Mutating a minibinder against a DUF86 domain-containing protein

Target sequence, which may be a single domain of the protein: MSHDVLSEQQRYLAQLLEAIQRCAWFLQQSRNKITWPIDGEWLAEHKKDVDYFETLAAINERFAKLQDSIASTMRHSALLAGESTDSFLKVLALFEKQGVINATSDWQRCRAIRNIAAHDYSTDYEQIAEHFNLLNELADILLVTSQRLMAWNAEQLSIYPASPDFSAEFDSLFL

Starting binder, 64 residues long: MTLEEIEKILEKILEELYEILNELDEYEYRQGGNDELTESLMEVVERLIYEVDRMLRRVRRAEQ

Backbone model:
Amino acid sequence: MSHDVLSEQQRYLAQLLEAIQRCAWFLQQSRNKITWPIDGEWLAEHKKDVDYFETLAAINERFAKLQDSIASTMRHSALLAGESTDSFLKVLALFEKQGVINATSDWQRCRAIRNIAAHDYSTDYEQIAEHFNLLNELADILLVTSQRLMAWNAEQLSIYPASPDFSAEFDSLFL
Amino acid sequence: MTLEEIEKILEKILEELYEILNELDEYEYRQGGNDELTESLMEVVERLIYEVDRMLRRVRRAEQ
């Protein structure tokens, strides 16, 4: 890998780390607007509350964006650490071994729920409530993974977010 | 069938679905993420994982 390509990879990883901090913080702000758990009967009674449903949509979008950002970050972190990246399963196994994720099955649960939310809704408010309650529970997995991945990159690669703009906000999620 | 037996069946199904999803991920990763058939299969498998996981959570709550 040429010197110019290596520097580019390091800068991109720093940008991904910054994106993680920003996305994680905004995800939590959206979650804080909702009283958990959501009751399906209550949701049906408030089915025309535009702001409430916009908040739910934001939570889903930010959850998916955060998981994608973590995946890209894990891939690039593994590359720069000299590990195999020809299989994402190997990347997941690496970070499970490193304690960044607790279990690969947790990762797959997060993936499955976020991909369903975009197109399977009807007016079954019990199912909608159950879906977002589970998404909210799994969001904590992504936040903890983000924290551990941030620490791992600092400790193993000496790579930090490209900007400190959201670092204080990100750190405040874990107090 | 007992709740315990149902739980074990659902766990087995879920484990197999995760293995299938991992295999589909490998194919898509090698293809650069542009294989429409693989993406369609992944969506189906993800939906199955979601539904089986949901049933498993219901069964476990009923056992408590």

The target site was mostly helical. One stretch, from S105 to N115, mixed the basic R109 and R111 with polar Q108 and nonpolar A112 and I113. Another, from Q127 to L138, carried the acidic E130 and E137 alongside H131 and L134. L89 and the loop residues T85, D86, S87 and I116 completed the site.

All structures and binding outcomes described here were computed, and none was measured. Each mutant was made from the best design so far, called the template, and compared with it. The first template was the starting binder, which the model could not place on the target with confidence.

The D53K mutation, in the binder's second helix, seemed to hurt predicted binding. It reversed a charge from negative to positive, but neither version had a reliable placement, so no particular contact could be blamed. The template stayed as it was.

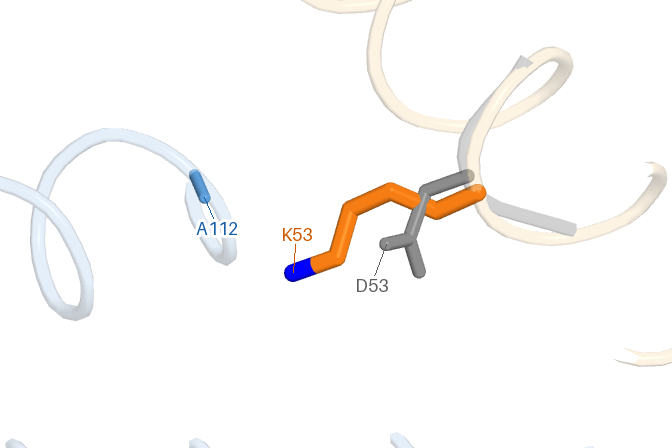
D53K near target A112, with the old binder laid onto the new pose, the old side chain in gray, the new one in orange and target residues in blue. Only one of the repeated predictions is pictured each time, with dashes for its possible hydrogen bonds; the description keeps to bonds found in a majority of the models.

Per the model, E46D, also in the second helix, probably did not alter affinity for the target. The mutation shortened the side chain by a carbon while keeping its charge. The binding position remained uncertain, and the mutant was set aside.

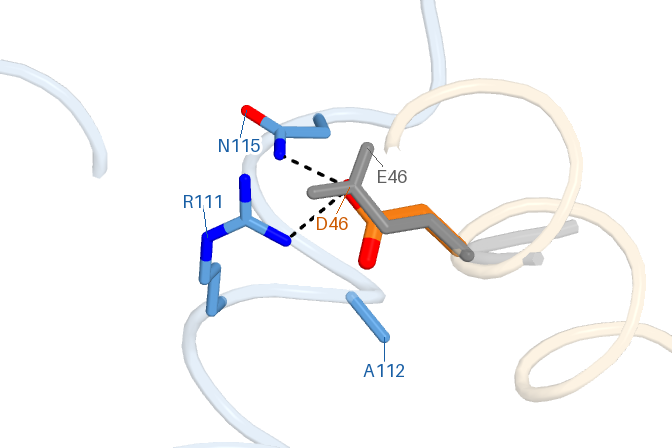
E46D with target residues R111, A112 and N115.

Following I49Y, a turn further along that helix, predicted affinity was maintained. Replacing a branched aliphatic side chain with a large aromatic one still gave no trustworthy complex, and I49 was retained.

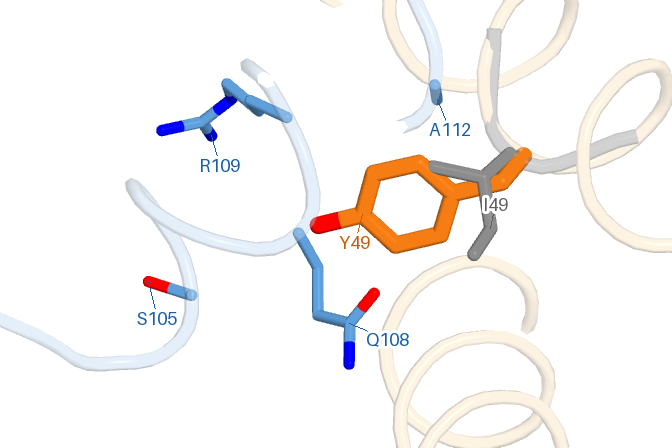
I49Y with target residues S105, Q108, R109 and A112.

With E46W and R57Y together in its second helix, the binder was predicted to be better than the template. A credible complex now appeared. W46 lay against target R111 and A112 and formed a hydrogen bond to Q108, while Y57 rested on N133 and E137. Each mutation traded a charge for a broad ring, which can cover small residues and the carbon stems of long polar ones. Neither was tested alone, so the credit belonged to the pair. This mutant became the template.

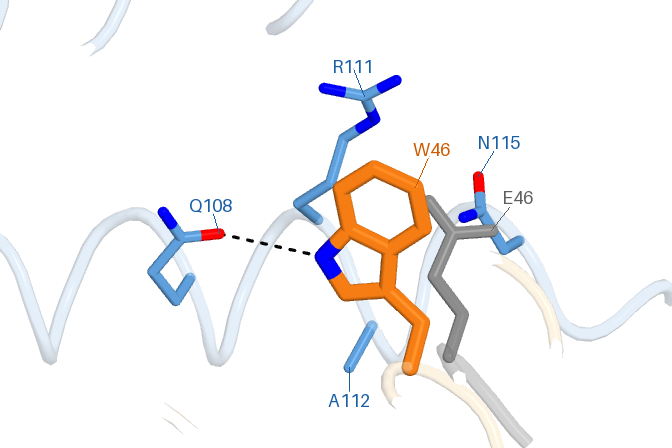
E46W with target residues Q108, R111, A112 and N115.

The R54A mutation, in the second helix, appeared to weaken modelled binding. R54 had touched target Q127 and formed a salt bridge with E130. With alanine there, the model could no longer place the binder reliably. Alanine removes both charge and bulk, so this mutant alone could not show which mattered. It was discarded.

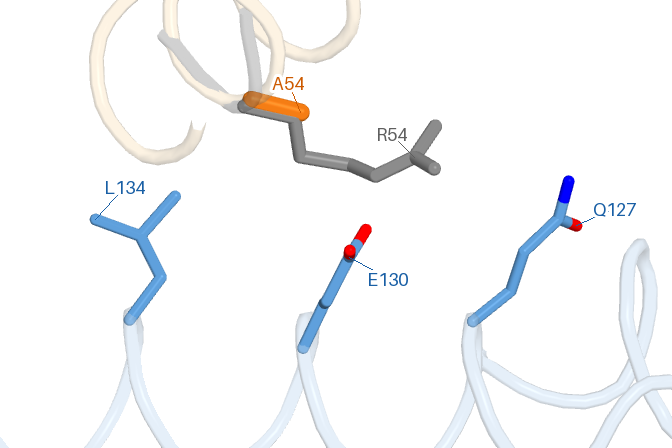
R54A with target residues Q127, E130 and L134.

According to the model, D25Q, in the binder's first helix, probably left affinity unchanged. D25 had formed a hydrogen bond with S87 in a target loop, whereas the longer, neutral glutamine leaned on L89. Binder W46 also lost its hydrogen bond to Q108. The new contact may have roughly offset these losses, and the template kept D25.

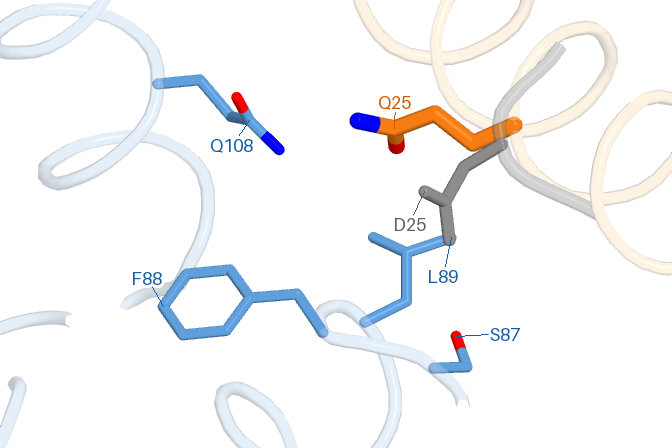
D25Q with target residues S87, F88, L89 and Q108.

After R54I, predicted affinity increased relative to the template. Isoleucine gave up the arginine's contact with target Q127 and its salt bridge to E130, and settled against E130 and L134. Read beside the alanine mutant, this suggested that position 54 needed enough bulk to meet the target more than it needed a charge. I54 was carried forward.

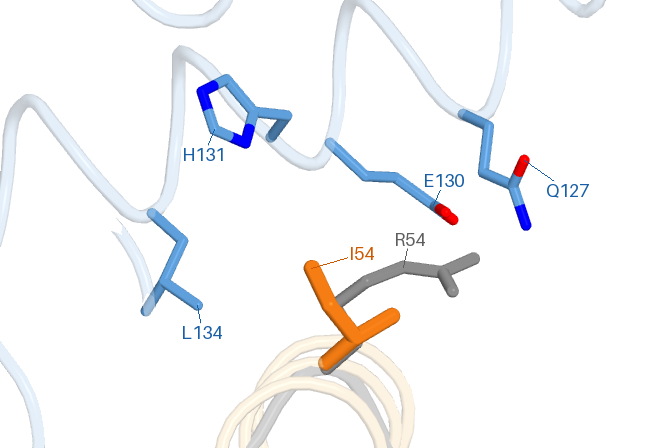
R54I with target residues Q127, E130, H131 and L134.

D53E made for a likely poorer binder than the template in the predictions. In the now established complex, D53 formed a salt bridge with target R109 and touched L134. Glutamate kept the bridge and lay along R109, but left L134. Elsewhere, binder Y18 moved from S105 to R109, D25 exchanged its S87 hydrogen bond for a salt bridge with R111, L21 lost Q108 and W46 gained N115. These mixed shifts offered no single cause, and the mutant was dropped.

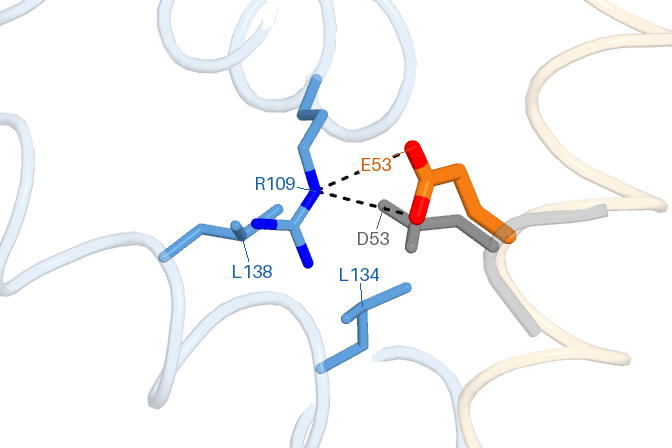
D53E with target residues R109, L134 and L138.

The L21F mutation, in the first helix, seemed to harm computed binding. Both leucine and phenylalanine touched target Q108, so the larger ring found no new partner. Binder Y50 made an additional contact with H131, while D25 lost its hydrogen bond to S87. The rigid ring may have fitted less comfortably, though the contacts did not establish that. L21 stayed.

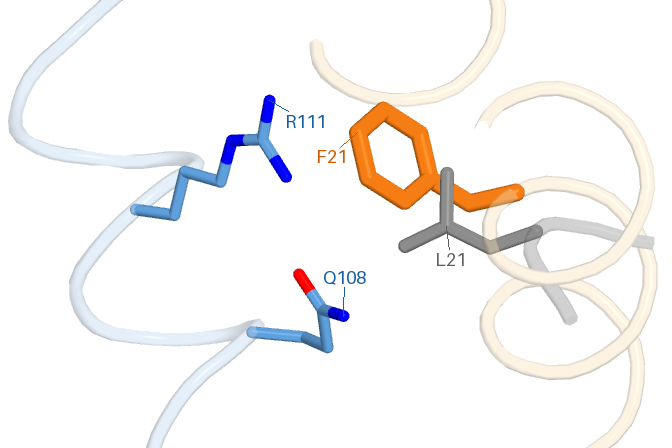
L21F with target residues Q108 and R111.

Per the model, Y50I, in the second helix, probably lowered affinity by a large margin. Y50 had nestled against target A112, I113 and I116 while forming a hydrogen bond with H131. With isoleucine, the binder no longer had a dependable placement. Tyrosine apparently suited this spot because its ring covered a nonpolar patch and its hydroxyl could reach a polar partner. Isoleucine is shorter and has no such group. The template was unchanged.

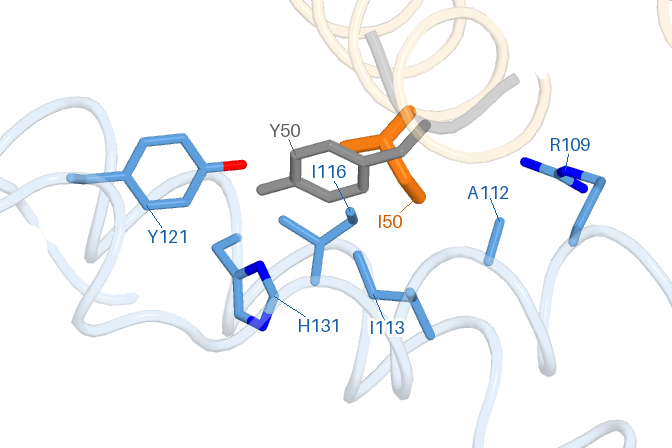
Y50I with target residues R109, A112, I113, I116, Y121 and H131.

Following W46L, the binder's predicted affinity rose above the template's. Leucine touched target R111 and A112, just as tryptophan had. In the first helix, Y18 gained contact with R109, Y29 reached S87, and D25 traded its S87 hydrogen bond for a salt bridge with R111. A compact nonpolar residue seemed sufficient at position 46, and may have let the neighboring helix settle better. The mutant became the template.

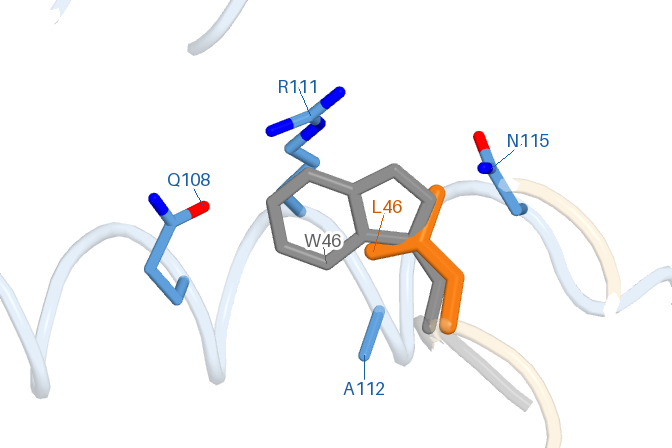
W46L with target residues Q108, R111, A112 and N115.

With D25W, the model indicated a poorer binder than the template. Tryptophan spread across target F88, L89, L92, Q108 and R111, but the aspartate's salt bridge to R111 was gone. Broader contact was therefore no guarantee of improvement. Since neutral glutamine had been tolerated on an earlier template, the trouble may have been the ring's bulk as much as the missing charge. D25 was retained.

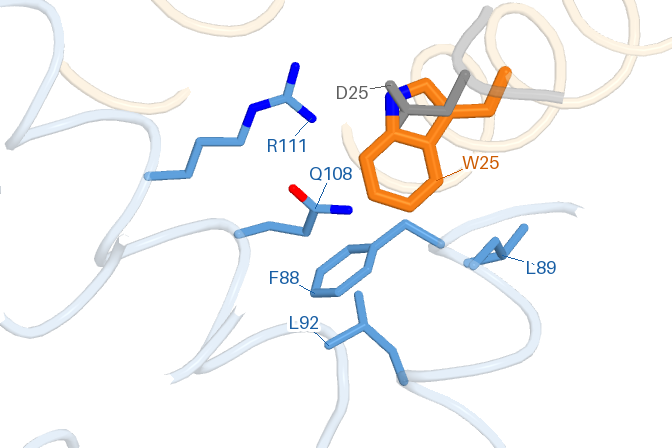
D25W with target residues F88, L89, L92, Q108 and R111.

The D53M mutation seemed to help predicted binding. Aspartate had paired with target R109 and touched L134, whereas methionine simply lay against R109. Binder Y57 lost contact with E137, and binder R60 was no longer close to the like-charged R109. Relief of that repulsion may have contributed. With lysine and glutamate both having fared worse than aspartate, a flexible, uncharged chain appeared to suit this position best. M53 entered the template.

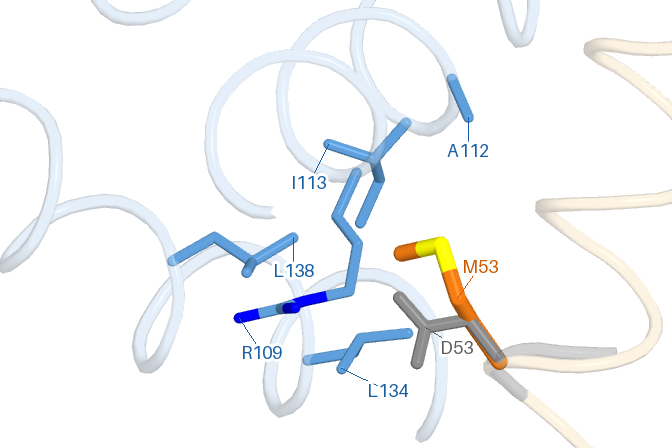
D53M with target residues R109, A112, I113, L134 and L138.

According to the model, Y50L combined with R58Q, both in the second helix, probably reduced affinity greatly. L50 touched target I113 and H131, but lacked the tyrosine's contact with I116 and its hydrogen bond to H131. Q58 stayed against E130, with a hydrogen bond in place of the arginine's salt bridge. The two effects could not be separated, although the earlier Y50I result made losing tyrosine the stronger suspect. Neither mutation was kept.

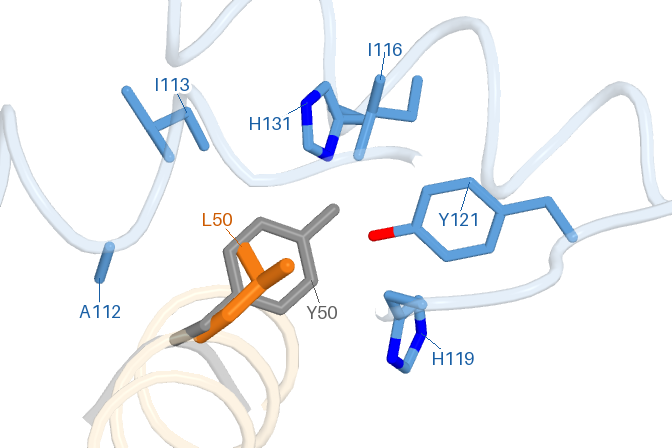
Y50L with target residues A112, I113, I116, H119, Y121 and H131.

After R58H, predicted affinity decreased relative to the template. Histidine still touched target E130, but offered a hydrogen bond where arginine had made a salt bridge. Binder Y57 lost its contact with E130, and binder E43 gained a hydrogen bond to N115. The ring may have disturbed the local fit, though these changes did not settle the cause. R58 remained.

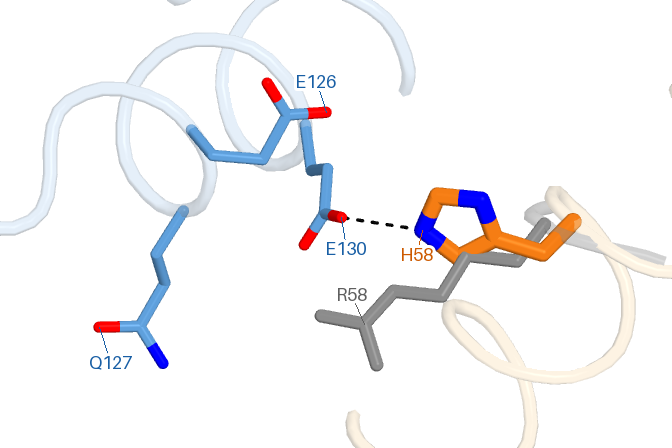
R58H with target residues E126, Q127 and E130.

Y18I, in the first helix, gave a likely better binder than the template in the predictions. Tyrosine had touched target S105, Q108 and R109, and isoleucine kept S105 and Q108. Meanwhile, binder D25 gained a hydrogen bond to Q108. The smaller side chain may have allowed the helix to sit more favorably against this polar surface. I18 was carried forward.

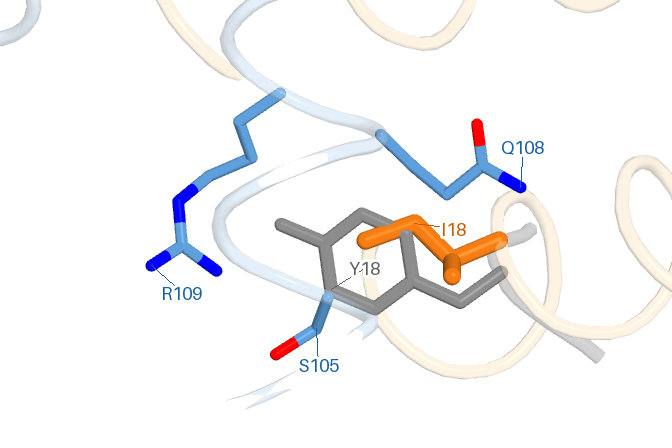
Y18I with target residues S105, Q108 and R109.

The R58D mutation seemed to make no real difference to predicted binding. It replaced the salt bridge to target E130 with a negative charge near that glutamate, which would ordinarily be unfavorable. New contacts, between binder L46 and N115 and between binder I54 and L134, may have compensated. The salt bridge was apparently dispensable, so its loss alone was unlikely to explain the histidine result. The template kept R58.

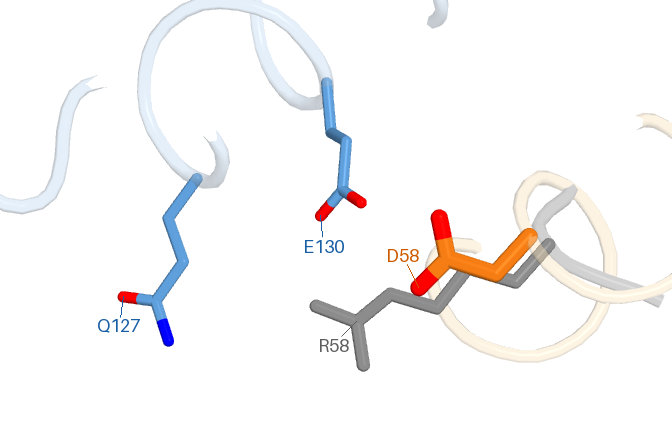
R58D with target residues Q127 and E130.

Per the model, L46F together with Y57R probably left affinity where it was. F46 added target N115 to the leucine's contacts with R111 and A112. Where Y57 had touched E130 and N133, R57 formed salt bridges with E130 and E137 and lay against N133, L134 and E137. Binder Y50 gained a hydrogen bond to Q127 and contacts with H131 and L134, but R58 lost E130 and L21 lost R111. R57 may partly have taken over the role of R58, though neither mutation's effect was isolated. The pair was not adopted.

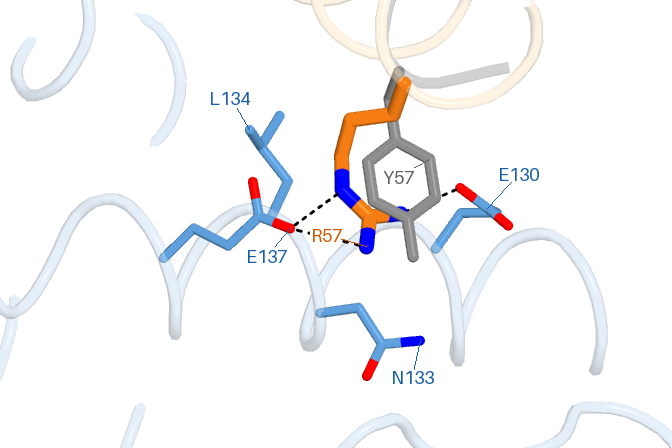
Y57R with target residues E130, N133, L134 and E137.

The best design overall was thus the template established by Y18I. It differed from the start by Y18I, E46L, D53M, R54I and R57Y, had a confidently modelled interface, and was predicted to bind far better than the starting binder.

Final binder: MTLEEIEKILEKILEELIEILNELDEYEYRQGGNDELTESLMEVVLRLIYEVMIMLYRVRRAEQ

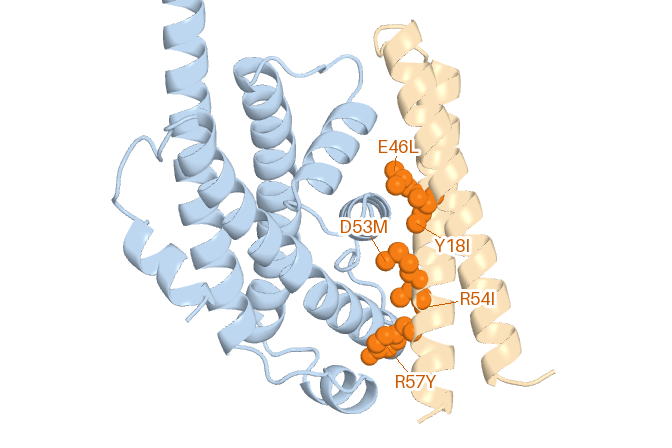
The whole final complex, with the target in pale blue, the binder in pale orange and the side chains that differ from the start as orange spheres.

The predictions favored a binder whose second helix was anchored by tyrosine at position 50, covering target I113 and I116 and hydrogen bonding to H131. Around it they favored medium-sized nonpolar side chains: L46 against R111 and A112, I49 against A112, M53 against R109 and L134 in the final model, and I54 against E130. Y57 lay on E130 and N133, and R58 paired with E130, although neither was shown to be indispensable.

On the first helix, the predictions favored aliphatic residues over aromatic ones at 18 and 21, with I18 against target S105 and Q108, and L21 against Q108 and R111. A modest polar side chain suited position 25, where aspartate engaged Q108 and R111. Binder N22, E26 and Y29 were never varied, but added hydrogen bonds to Q108, S87 and the D86 backbone, respectively.

The changes to avoid, on these predictions, were replacing Y50 with an aliphatic residue, shrinking position 54 to alanine, placing lysine or glutamate at 53 or histidine at 58, and introducing bulky rings at 21 or 25. Although the site was rich in charges, well-sized nonpolar side chains at 53 and 54 were favored over the salt bridges they replaced.